# Tuning an antibody against a PqqD family chaperone

The target was a PqqD family peptide modification chaperone from Terriglobus albidus: MFSAEGGSMSSDSMSPDSMSPDSMTPDSIPQMTPGYRLHPTQDVVLIPEGVLELSGPSRDILLEVDGRRTVREIVHNLAAKYEGADENEMLDDVVALLGRLAERGVLQG

The starting binder was an antibody Fv: VH: EVQLQQSGPELEKPGASVKISCKASGYSFTWYNMNWVKQSNGKSLEWIGNINVGNGKTSYNQKFKGRATLTVDKSSSTAYMQLKSLTSEDSAVYYCARKASLAKPGLYWGQGTTLTVSS VL: DIQMTQSPASLSASVGETVTITCRASKNILDDLAWYQQKQGKSPQLLVYNADNLEEGVPSRFSGSGSGTQFSLKINSLQPEDFGSYYCQHDLVTPLTFGGGTKLEIK

The predicted pose of the binder on its target:
């Protein structure tokens, strides 16, 4: 059980490329690992062994992850929701968060 | 640069309430949750709770649930913590603290607000 | 709740010495651990995140290590400005919890 901002994973996708902390970039196209789902109403990700807790904007970010848009496109869409947000600051933060989640097998890209 | 400026020291009597403010600057206020932490006797650190600045959703440490209330005013970039039914055990320094980033554990802290509760 | 057990509670050492502070989590927290320094009368300042990454501006004489349930903060060649209190903290899940602190006294 973990927070999406720095939580742990109870299982992984076993892709060697998903183990690299440097693989996520603004041009990556992330998607949820099969078997992992965002809960429809709660701030958690559903995993085979239970749930992973999310915090901060992590749910909003993961709602945009669809296997079709780049991280940059996701951040651009999110910027309208966060009054006064600096899109470049958001981009750096989202790249880092998604990279950590990918290391933990929650998503791939 | 991230800055969290807290309101000044408070002196209260048992049974009163107090409201501490935390004005944020230098970052996108709505992007990060705001945390509150109590430091007792200059030593023990206890997480009180946090608030999602964007939507107002709160999470509380069970020890403080029912006595602490976290709110935000987005127009002034200010977070608030109210603590009611004060006792001498509430005498402490209270901090607001923002996550350093979404990806990593760690907090950036305000300067602290000293609360003294005495009869 | 995840309990963080920090030791020692206090430590005296001379300038130039090397010291190590340890932190044990009651459950596996992977590398979701931060270290803080708190000087007398000041707020905590982030030193280390993700167990072993130095925050920007932190002198290289500080280093963190560990994963899972056992973590250490090492300070090489202690300087006079290093005295104060040190805390570990996890944020794997809520509630966030802190170690009990280590007061480092110089000399």
């Amino acid at each position: 059980m973990f927070s999406a901002e720095g939580g742990s994973m109870s299982s992984d996708s076993m892709s060697p490329d998903s183990m690299s902390p440097d693989s996520m970039t603004p041009d990556s196209i992330p998607q949820m690992t099969p078997g992992y789902r965002l809960h429809p109403t709660q701030d958690v990700v559903l995993i085979p062994e239970g749930v992973l807790e999310l915090s901060g904007p992590s749910r909003d970010i993961l709602l945009e992850v669809d296997g079709r848009r780049t991280v940059r496109e996701i951040v651009h869409n999110l910027a309208a929701k966060y009054e006064g947000a600096d899109e470049n600051e958001m981009l750096d933060d989202v790249v880092a968060l998604l990279g950590r989640l990918a290391e933990r097998g929650v998503l791939q890209g | 640069e991230v800055q969290l400026q807290q309101s000044g020291p408070e002196l209260e009597k048992p049974g009163a309430s107090v409201k501490i403010s935390c004005k944020a600057s230098g970052y996108s206020f709505t992007w990060y949750n705001m945390n509150w932490v109590k430091q007792s006797n200059g030593k023990s650190l206890e997480w009180i709770g946090n608030i999602n600045v964007g939507n107002g959703k709160t999470s509380y440490n069970q020890k403080f649930k029912g006595r602490a209330t976290l709110t935000v005013d987005k127009s002034s970039s200010t977070a608030y913590m109210q603590l009611k039914s004060l006792t001498s055990e509430d005498s402490a320094v209270y901090y607001c603290a923002r996550k350093a980033s979404l990806a990593k554990p760690g907090l950036y802290w305000g300067q602290g607000t000293t609360l003294t509760v005495s009869s | 709740d995840i309990q963080m057990t920090q030791s020692p509670a206090s430590l005296s050492a001379s300038v130039g010495e090397t010291v190590t502070i340890t932190c044990r989590a009651s459950k596996n927290i992977l590398d979701d651990l931060a270290w803080y320094q708190q000087k007398q009368g000041k707020s905590p300042q982030l030193l280390v995140y993700n167990a072993d990454n130095l925050e920007e501006g932190v002198p290289s004489r500080f280093s963190g290590s560990g994963s899972g349930t056992q973590f250490s903060l090492k300070i090489n060649s202690l300087q006079p400005e290093d005295f104060g209190s040190y805390y570990c903290q996890h944020d794997l899940v809520t509630p966030l919890t802190f170690g009990g602190g280590t007061k480092l006294e110089i000399k």

H: and L: mark the binder's heavy and light chains, each numbered sequentially, and residues without a prefix belong to the target. All structures and outcomes here were predicted, not measured, and real binding may differ.

The site combined helices and loops. H:Trp31 nestled among Pro57, Ile61, Tyr82, Met90 and Val94, with H:Leu102 nearby, while H:Ser28 and H:Thr30 met the loop from Tyr82 to Asp86. The light chain faced Arg100 and Arg104 on a helix and Glu53 on a strand.

## Round 1: H:Tyr27Leu/L:Asp31Ser

H:Tyr27 grazed Glu89, and L:Asp31 formed a salt bridge with Arg100. Predicted affinity was lower with the pair. Neither replacement held a contact, and the binder moved, separating H:Ser28 from Ala85. The missing salt bridge may have mattered, but the two effects could not be separated.

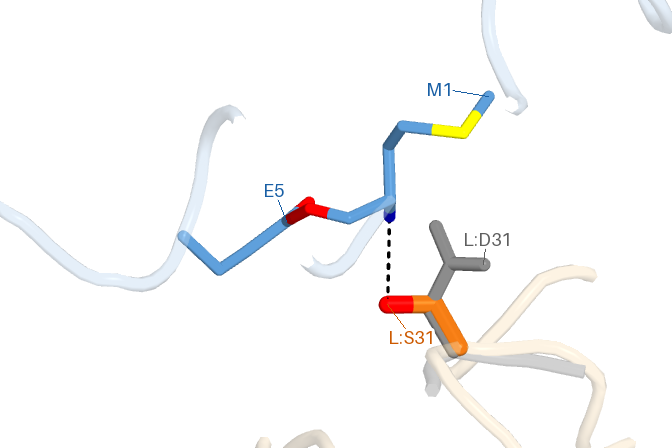
L:Asp31Ser near Met1 and Glu5, with the old binder overlaid on the new pose (old side chain gray, new orange, target blue). Each close-up shows one of several predicted models, with close polar atoms joined by dashes; the text goes by what most predictions agree on, which may be fewer bonds.

## Round 2: H:Thr30Ser

H:Thr30, in CDR-H1, hydrogen-bonded to the backbone of Glu83. Removing its methyl group left predicted affinity about level. The binder resettled with serine against Tyr82, perhaps offsetting the lost bond, and the starting design remained the current lead.

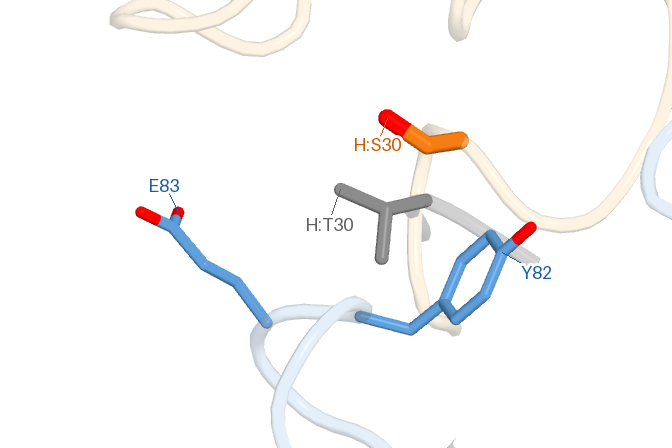
H:Thr30Ser beside Tyr82 and Glu83.

## Round 3: L:Thr94Ser

In CDR-L3, the backbone of L:Thr94 hydrogen-bonded to Glu53. Serine was neither superior nor inferior by the score. It made no lasting contact, suggesting that this bond contributed little.

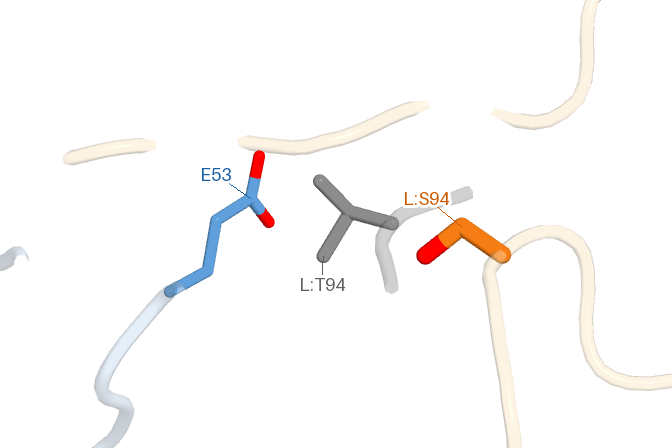
L:Thr94Ser with Glu53.

## Round 4: L:Val93Ser

Next door, L:Val93 only brushed Glu53. Predicted affinity increased with serine, and this design became the current lead. Serine's own contact remained faint, but the binder adjusted and H:Tyr32 came to rest against Glu89. A small polar group may suit the acidic neighbor better than valine, or the benefit may have come from the repositioning.

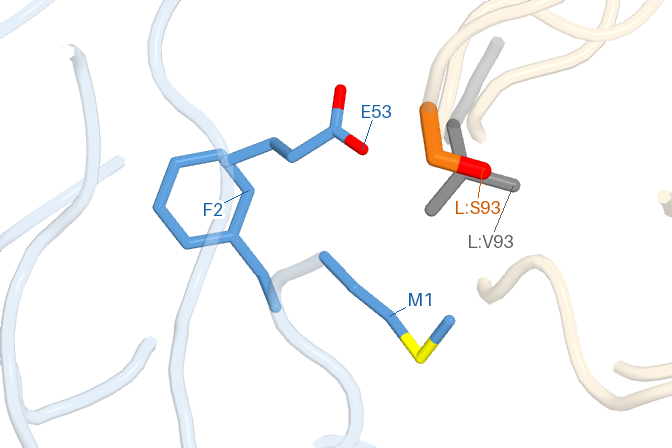
L:Val93Ser with Met1, Phe2 and Glu53.

## Round 5: L:Thr94Lys

In the current lead, L:Thr94 hydrogen-bonded to Glu53 through both backbone and side chain. Lysine made little difference to predicted affinity. Despite its opposite charge, it merely skimmed Glu53, again suggesting an undemanding position.

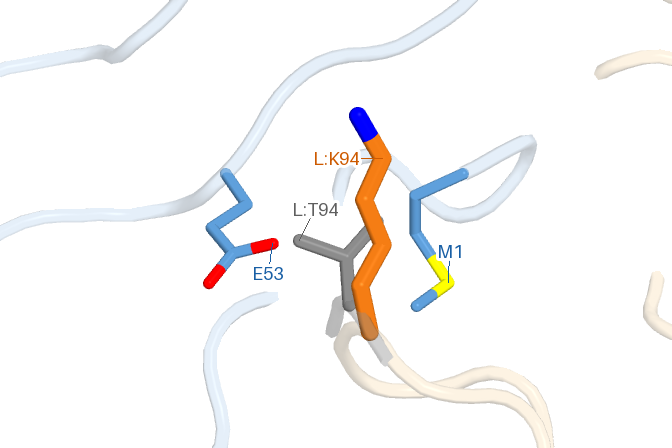
L:Thr94Lys with Met1 and Glu53.

## Round 6: H:Ser28Arg/L:Asp31Lys

H:Ser28 lay against Ala85 and hydrogen-bonded to Glu89 and the Asp86 backbone, while L:Asp31 now bridged both Arg100 and Arg104. This variant was far less likely to bind, by the model.

Arginine leaned on Tyr82, Ala85 and Met90 without serine's hydrogen bonds, and lysine found no partner. The binder shifted, and H:Thr30 and H:Tyr32 lost their bonds to Glu83 and Glu89. Disrupting two polar patches at once probably explained the size of the drop.

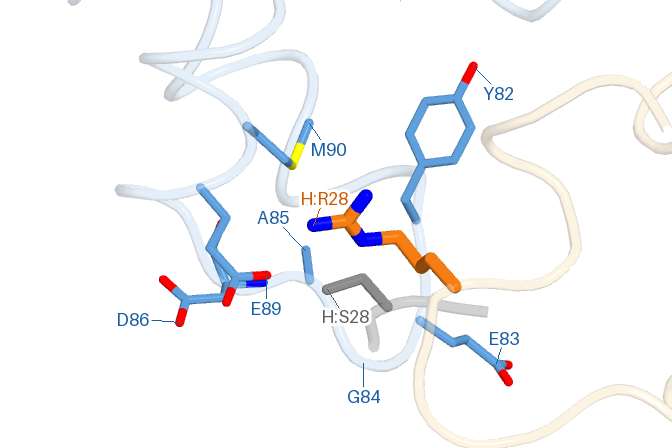
H:Ser28Arg beside Tyr82, Ala85, Asp86, Glu89 and Met90.

## Round 7: L:Asp31Phe

Here the aspartate pairing with Arg100 and Arg104 gave way to an aromatic ring. Predicted affinity decreased. Phenylalanine made no sustained contact, and the binder's movement cost H:Ser28 hydrogen bonds to Asp86 and Glu89. Giving up the salt bridges with no local replacement was the likely cause.

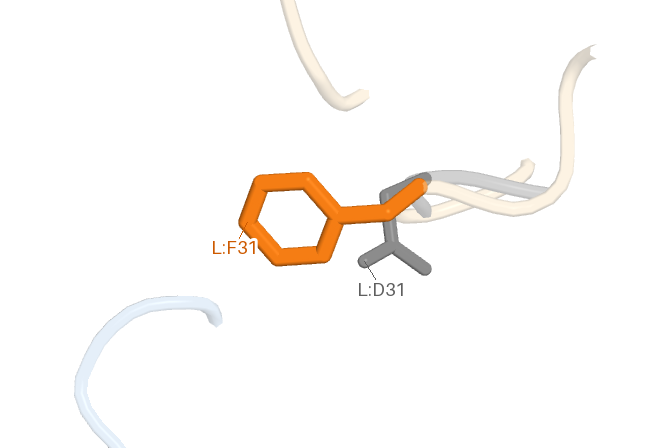
L:Asp31Phe with the old binder overlaid on the new pose and no target residue close enough to draw.

## Round 8: L:Asp32Asn

L:Asp32, also in CDR-L1, formed salt bridges with the same two arginines. Its neutral counterpart was expected to leave affinity roughly unchanged. Asparagine hydrogen-bonded to Arg104, although L:Leu30 slipped off that residue. With L:Asp31 still supplying charge, a polar group was apparently enough.

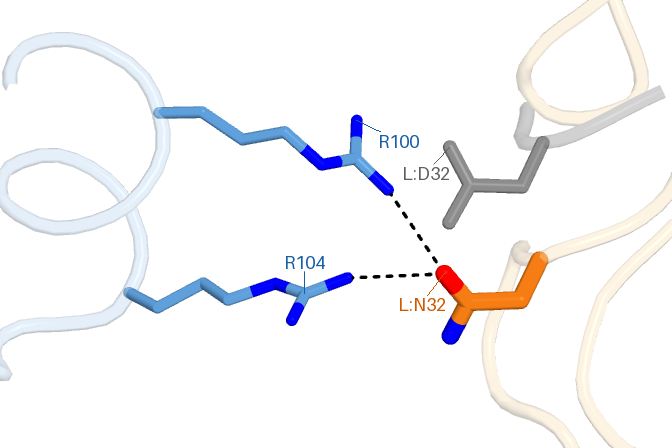
L:Asp32Asn facing Arg100 and Arg104.

## Round 9: H:Lys99Arg/L:Asp31Tyr

H:Lys99, in CDR-H3, had marginal contact with Ser55, and L:Asp31 held its two salt bridges. The pair came out about even with the current lead by the score. The new arginine engaged nothing consistently, but tyrosine lay against Arg100. Aromatic rings can interact favorably with arginine, which may have compensated, though tyrosine was not tested alone.

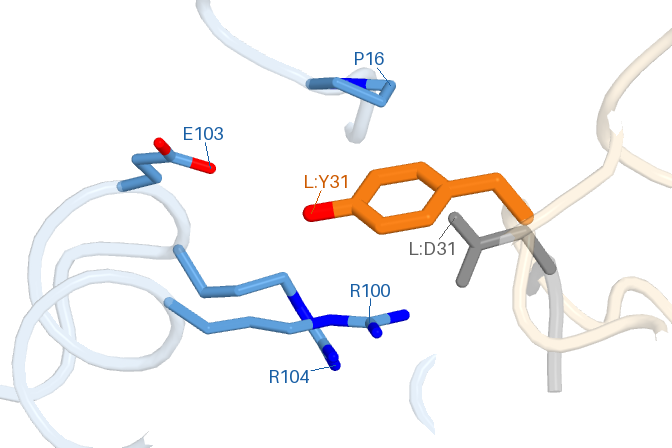
L:Asp31Tyr with Pro16, Arg100, Glu103 and Arg104.

## Round 10: L:Asp31Lys

This change reversed the charge facing Arg100 and Arg104, now without an accompanying change. It was expected to reduce affinity. Lysine stayed unengaged, plausibly repelled by the arginines, and H:Ser28 lost hydrogen bonds to Asp86 and Glu89 as the binder moved. The drop was smaller than in round 6, implying that H:Ser28Arg had added to that loss.

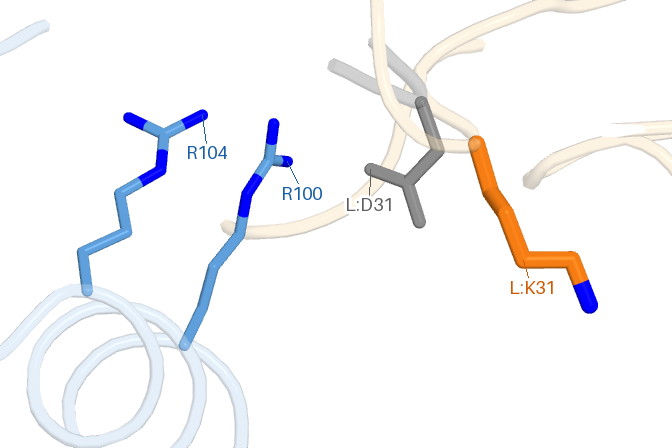
L:Asp31Lys near Arg100 and Arg104.

## Round 11: H:Ala103Met

H:Ala103, in CDR-H3, sat against Ala96, and its backbone hydrogen-bonded to Arg100. The methionine variant was inferior by the score. The longer side chain reached Leu97 and Arg100, but both original contacts disappeared. Its bulk probably pushed the binder out of position, since H:Ser28 also lost contacts with Ala85, Asp86 and Glu89.

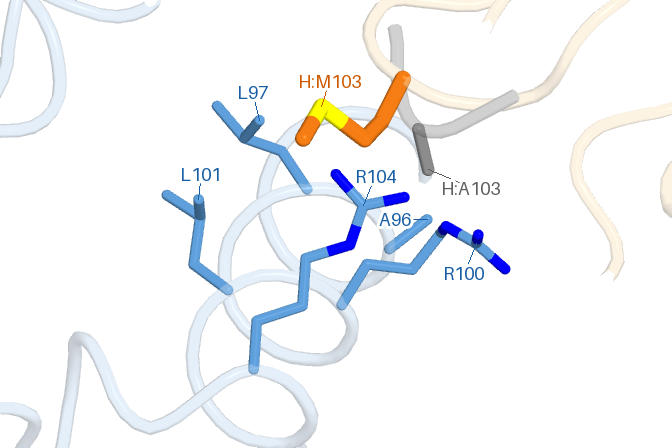
H:Ala103Met among Ala96, Leu97, Arg100, Leu101 and Arg104.

## Round 12: H:Ser28Gln

The serine that touched Ala85 and hydrogen-bonded to Asp86 and Glu89 was replaced by a longer polar residue. Predicted affinity was much lower. Glutamine kept only the Ala85 contact, while H:Thr30 lost its bond to Glu83 and H:Tyr32 left Glu89. Like arginine, it seemed too long to reproduce serine's close hydrogen bonding.

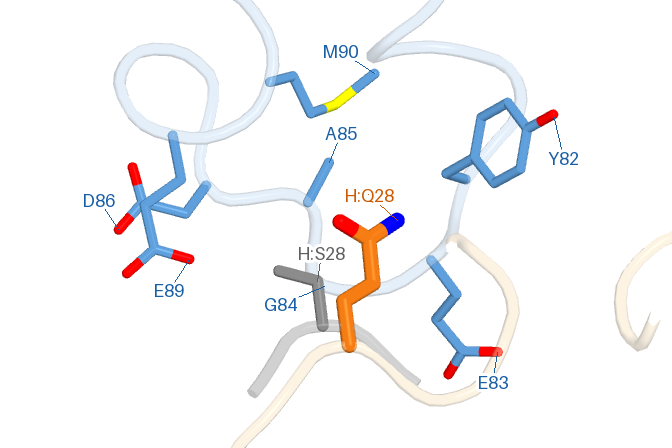
H:Ser28Gln beside Ala85, Asp86, Glu89 and neighboring residues.

## Round 13: H:Leu102Gly

H:Leu102, in CDR-H3, rested against Pro57 and Asp93. With glycine, predicted affinity decreased sharply. Only a glancing contact with Leu97 was left, and H:Tyr32 no longer pressed against Asp93. Removing the side chain probably left a gap in the hydrophobic packing and may have loosened the loop.

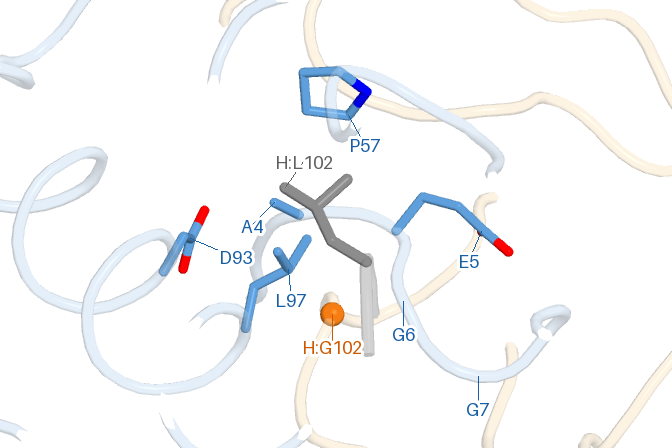
H:Leu102Gly with Pro57, Asp93, Leu97 and the stretch from Ala4 to Gly7.

## Round 14: H:Asn33Val/L:Leu30Ile

H:Asn33 lightly touched Ser55 and Gly56, and L:Leu30 lay along Arg104. Together the changes were expected to enhance affinity, and both entered the current lead.

Valine just reached Gly56, and isoleucine kept the Arg104 contact. H:Asn52 newly settled against Gly56, while H:Tyr32 eased away from Asp93. A closer fit at Gly56 might have helped, but neither change could be credited alone.

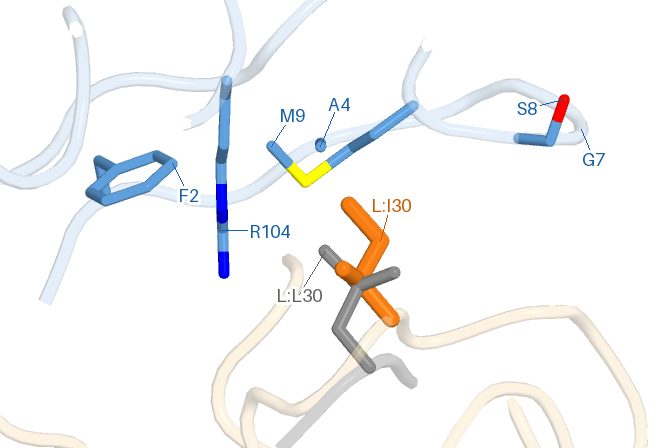
L:Leu30Ile with Arg104 and nearby Phe2, Ala4, Gly7, Ser8 and Met9.

## Round 15: H:Pro105Ser

H:Pro105, in CDR-H3, had no persistent contact with the target. Predicted affinity was higher with serine, so the change was carried forward. Serine did not engage the target either, and the contacts left the gain unexplained. Releasing proline's backbone constraint is one possibility.

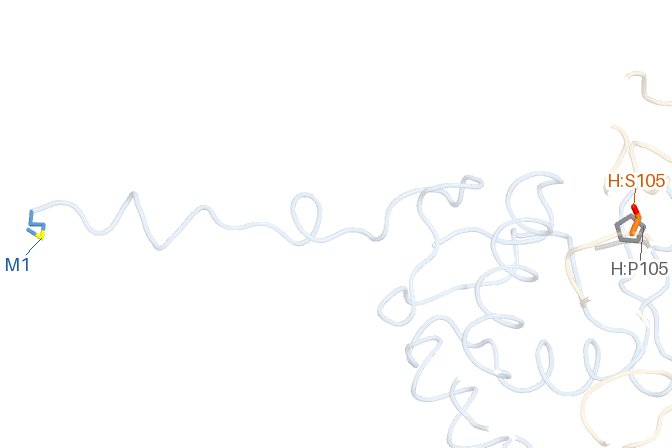
H:Pro105Ser with Met1.

## Round 16: L:Ile30Val

L:Ile30 ran alongside Arg104. The valine variant was about as likely to bind, by the model, and was not adopted. Valine preserved that contact, although L:Asn50 lost its hydrogen bond to Arg100. Either branched side chain appeared adequate.

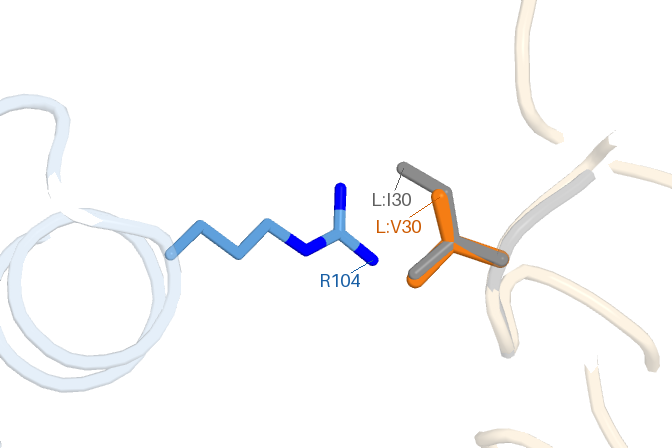
L:Ile30Val beside Arg104.

## Round 17: H:Leu102Tyr

H:Leu102 now contacted Pro57, Asp93 and Leu97, with a backbone hydrogen bond to Asp93. Tyrosine lowered predicted affinity. It retained Pro57 and Leu97 but lost both links to Asp93. H:Tyr32 regained Asp93, while L:Ile30 parted from Arg104. Taken with the glycine result, this suggested a space better matched to leucine's size and shape.

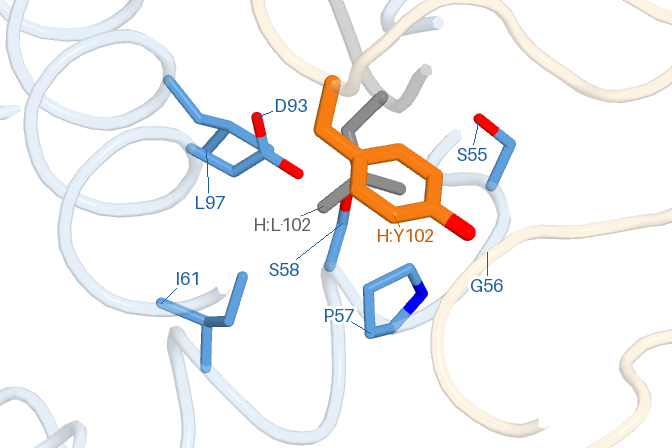
H:Leu102Tyr among Ser55, Gly56, Pro57, Ser58, Ile61, Asp93 and Leu97.

## The best design

The design from round 15 was best overall, carrying H:Asn33Val/H:Pro105Ser/L:Leu30Ile/L:Val93Ser. Its predicted affinity was far higher than at the start, and its interface was modeled with confidence.

Its sequence was: VH: EVQLQQSGPELEKPGASVKISCKASGYSFTWYVMNWVKQSNGKSLEWIGNINVGNGKTSYNQKFKGRATLTVDKSSSTAYMQLKSLTSEDSAVYYCARKASLAKSGLYWGQGTTLTVSS VL: DIQMTQSPASLSASVGETVTITCRASKNIIDDLAWYQQKQGKSPQLLVYNADNLEEGVPSRFSGSGSGTQFSLKINSLQPEDFGSYYCQHDLSTPLTFGGGTKLEIK

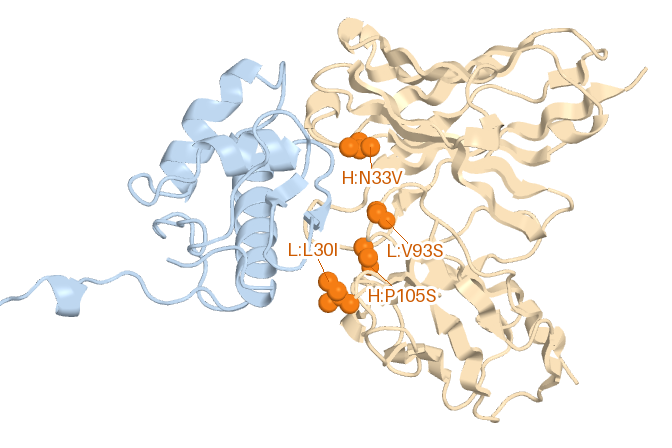
The final complex, with the target pale blue, the binder pale orange and side chains that differ from the start as orange spheres.

## What this target wants

The predictions favored serine at H:28 for close hydrogen bonds to Asp86 and Glu89, leucine at H:102 against Pro57, Asp93 and Leu97, and a small alanine at H:103 against Ala96. H:Trp31 filled the hydrophobic patch and H:Lys57 paired with Asp43, though neither was varied.

Opposite Arg100 and Arg104, the model preferred aspartate at L:31 to lysine or phenylalanine, with tyrosine tolerated in one paired change. L:32 accepted aspartate or asparagine, and L:30 isoleucine or valine.

The predicted gains came from positions with modest contact or none: serine at L:93 and H:105, and valine at H:33 together with isoleucine at L:30. The modeled results argued against long side chains at H:28, extra bulk at H:103, glycine or tyrosine at H:102, and positive charge at L:31.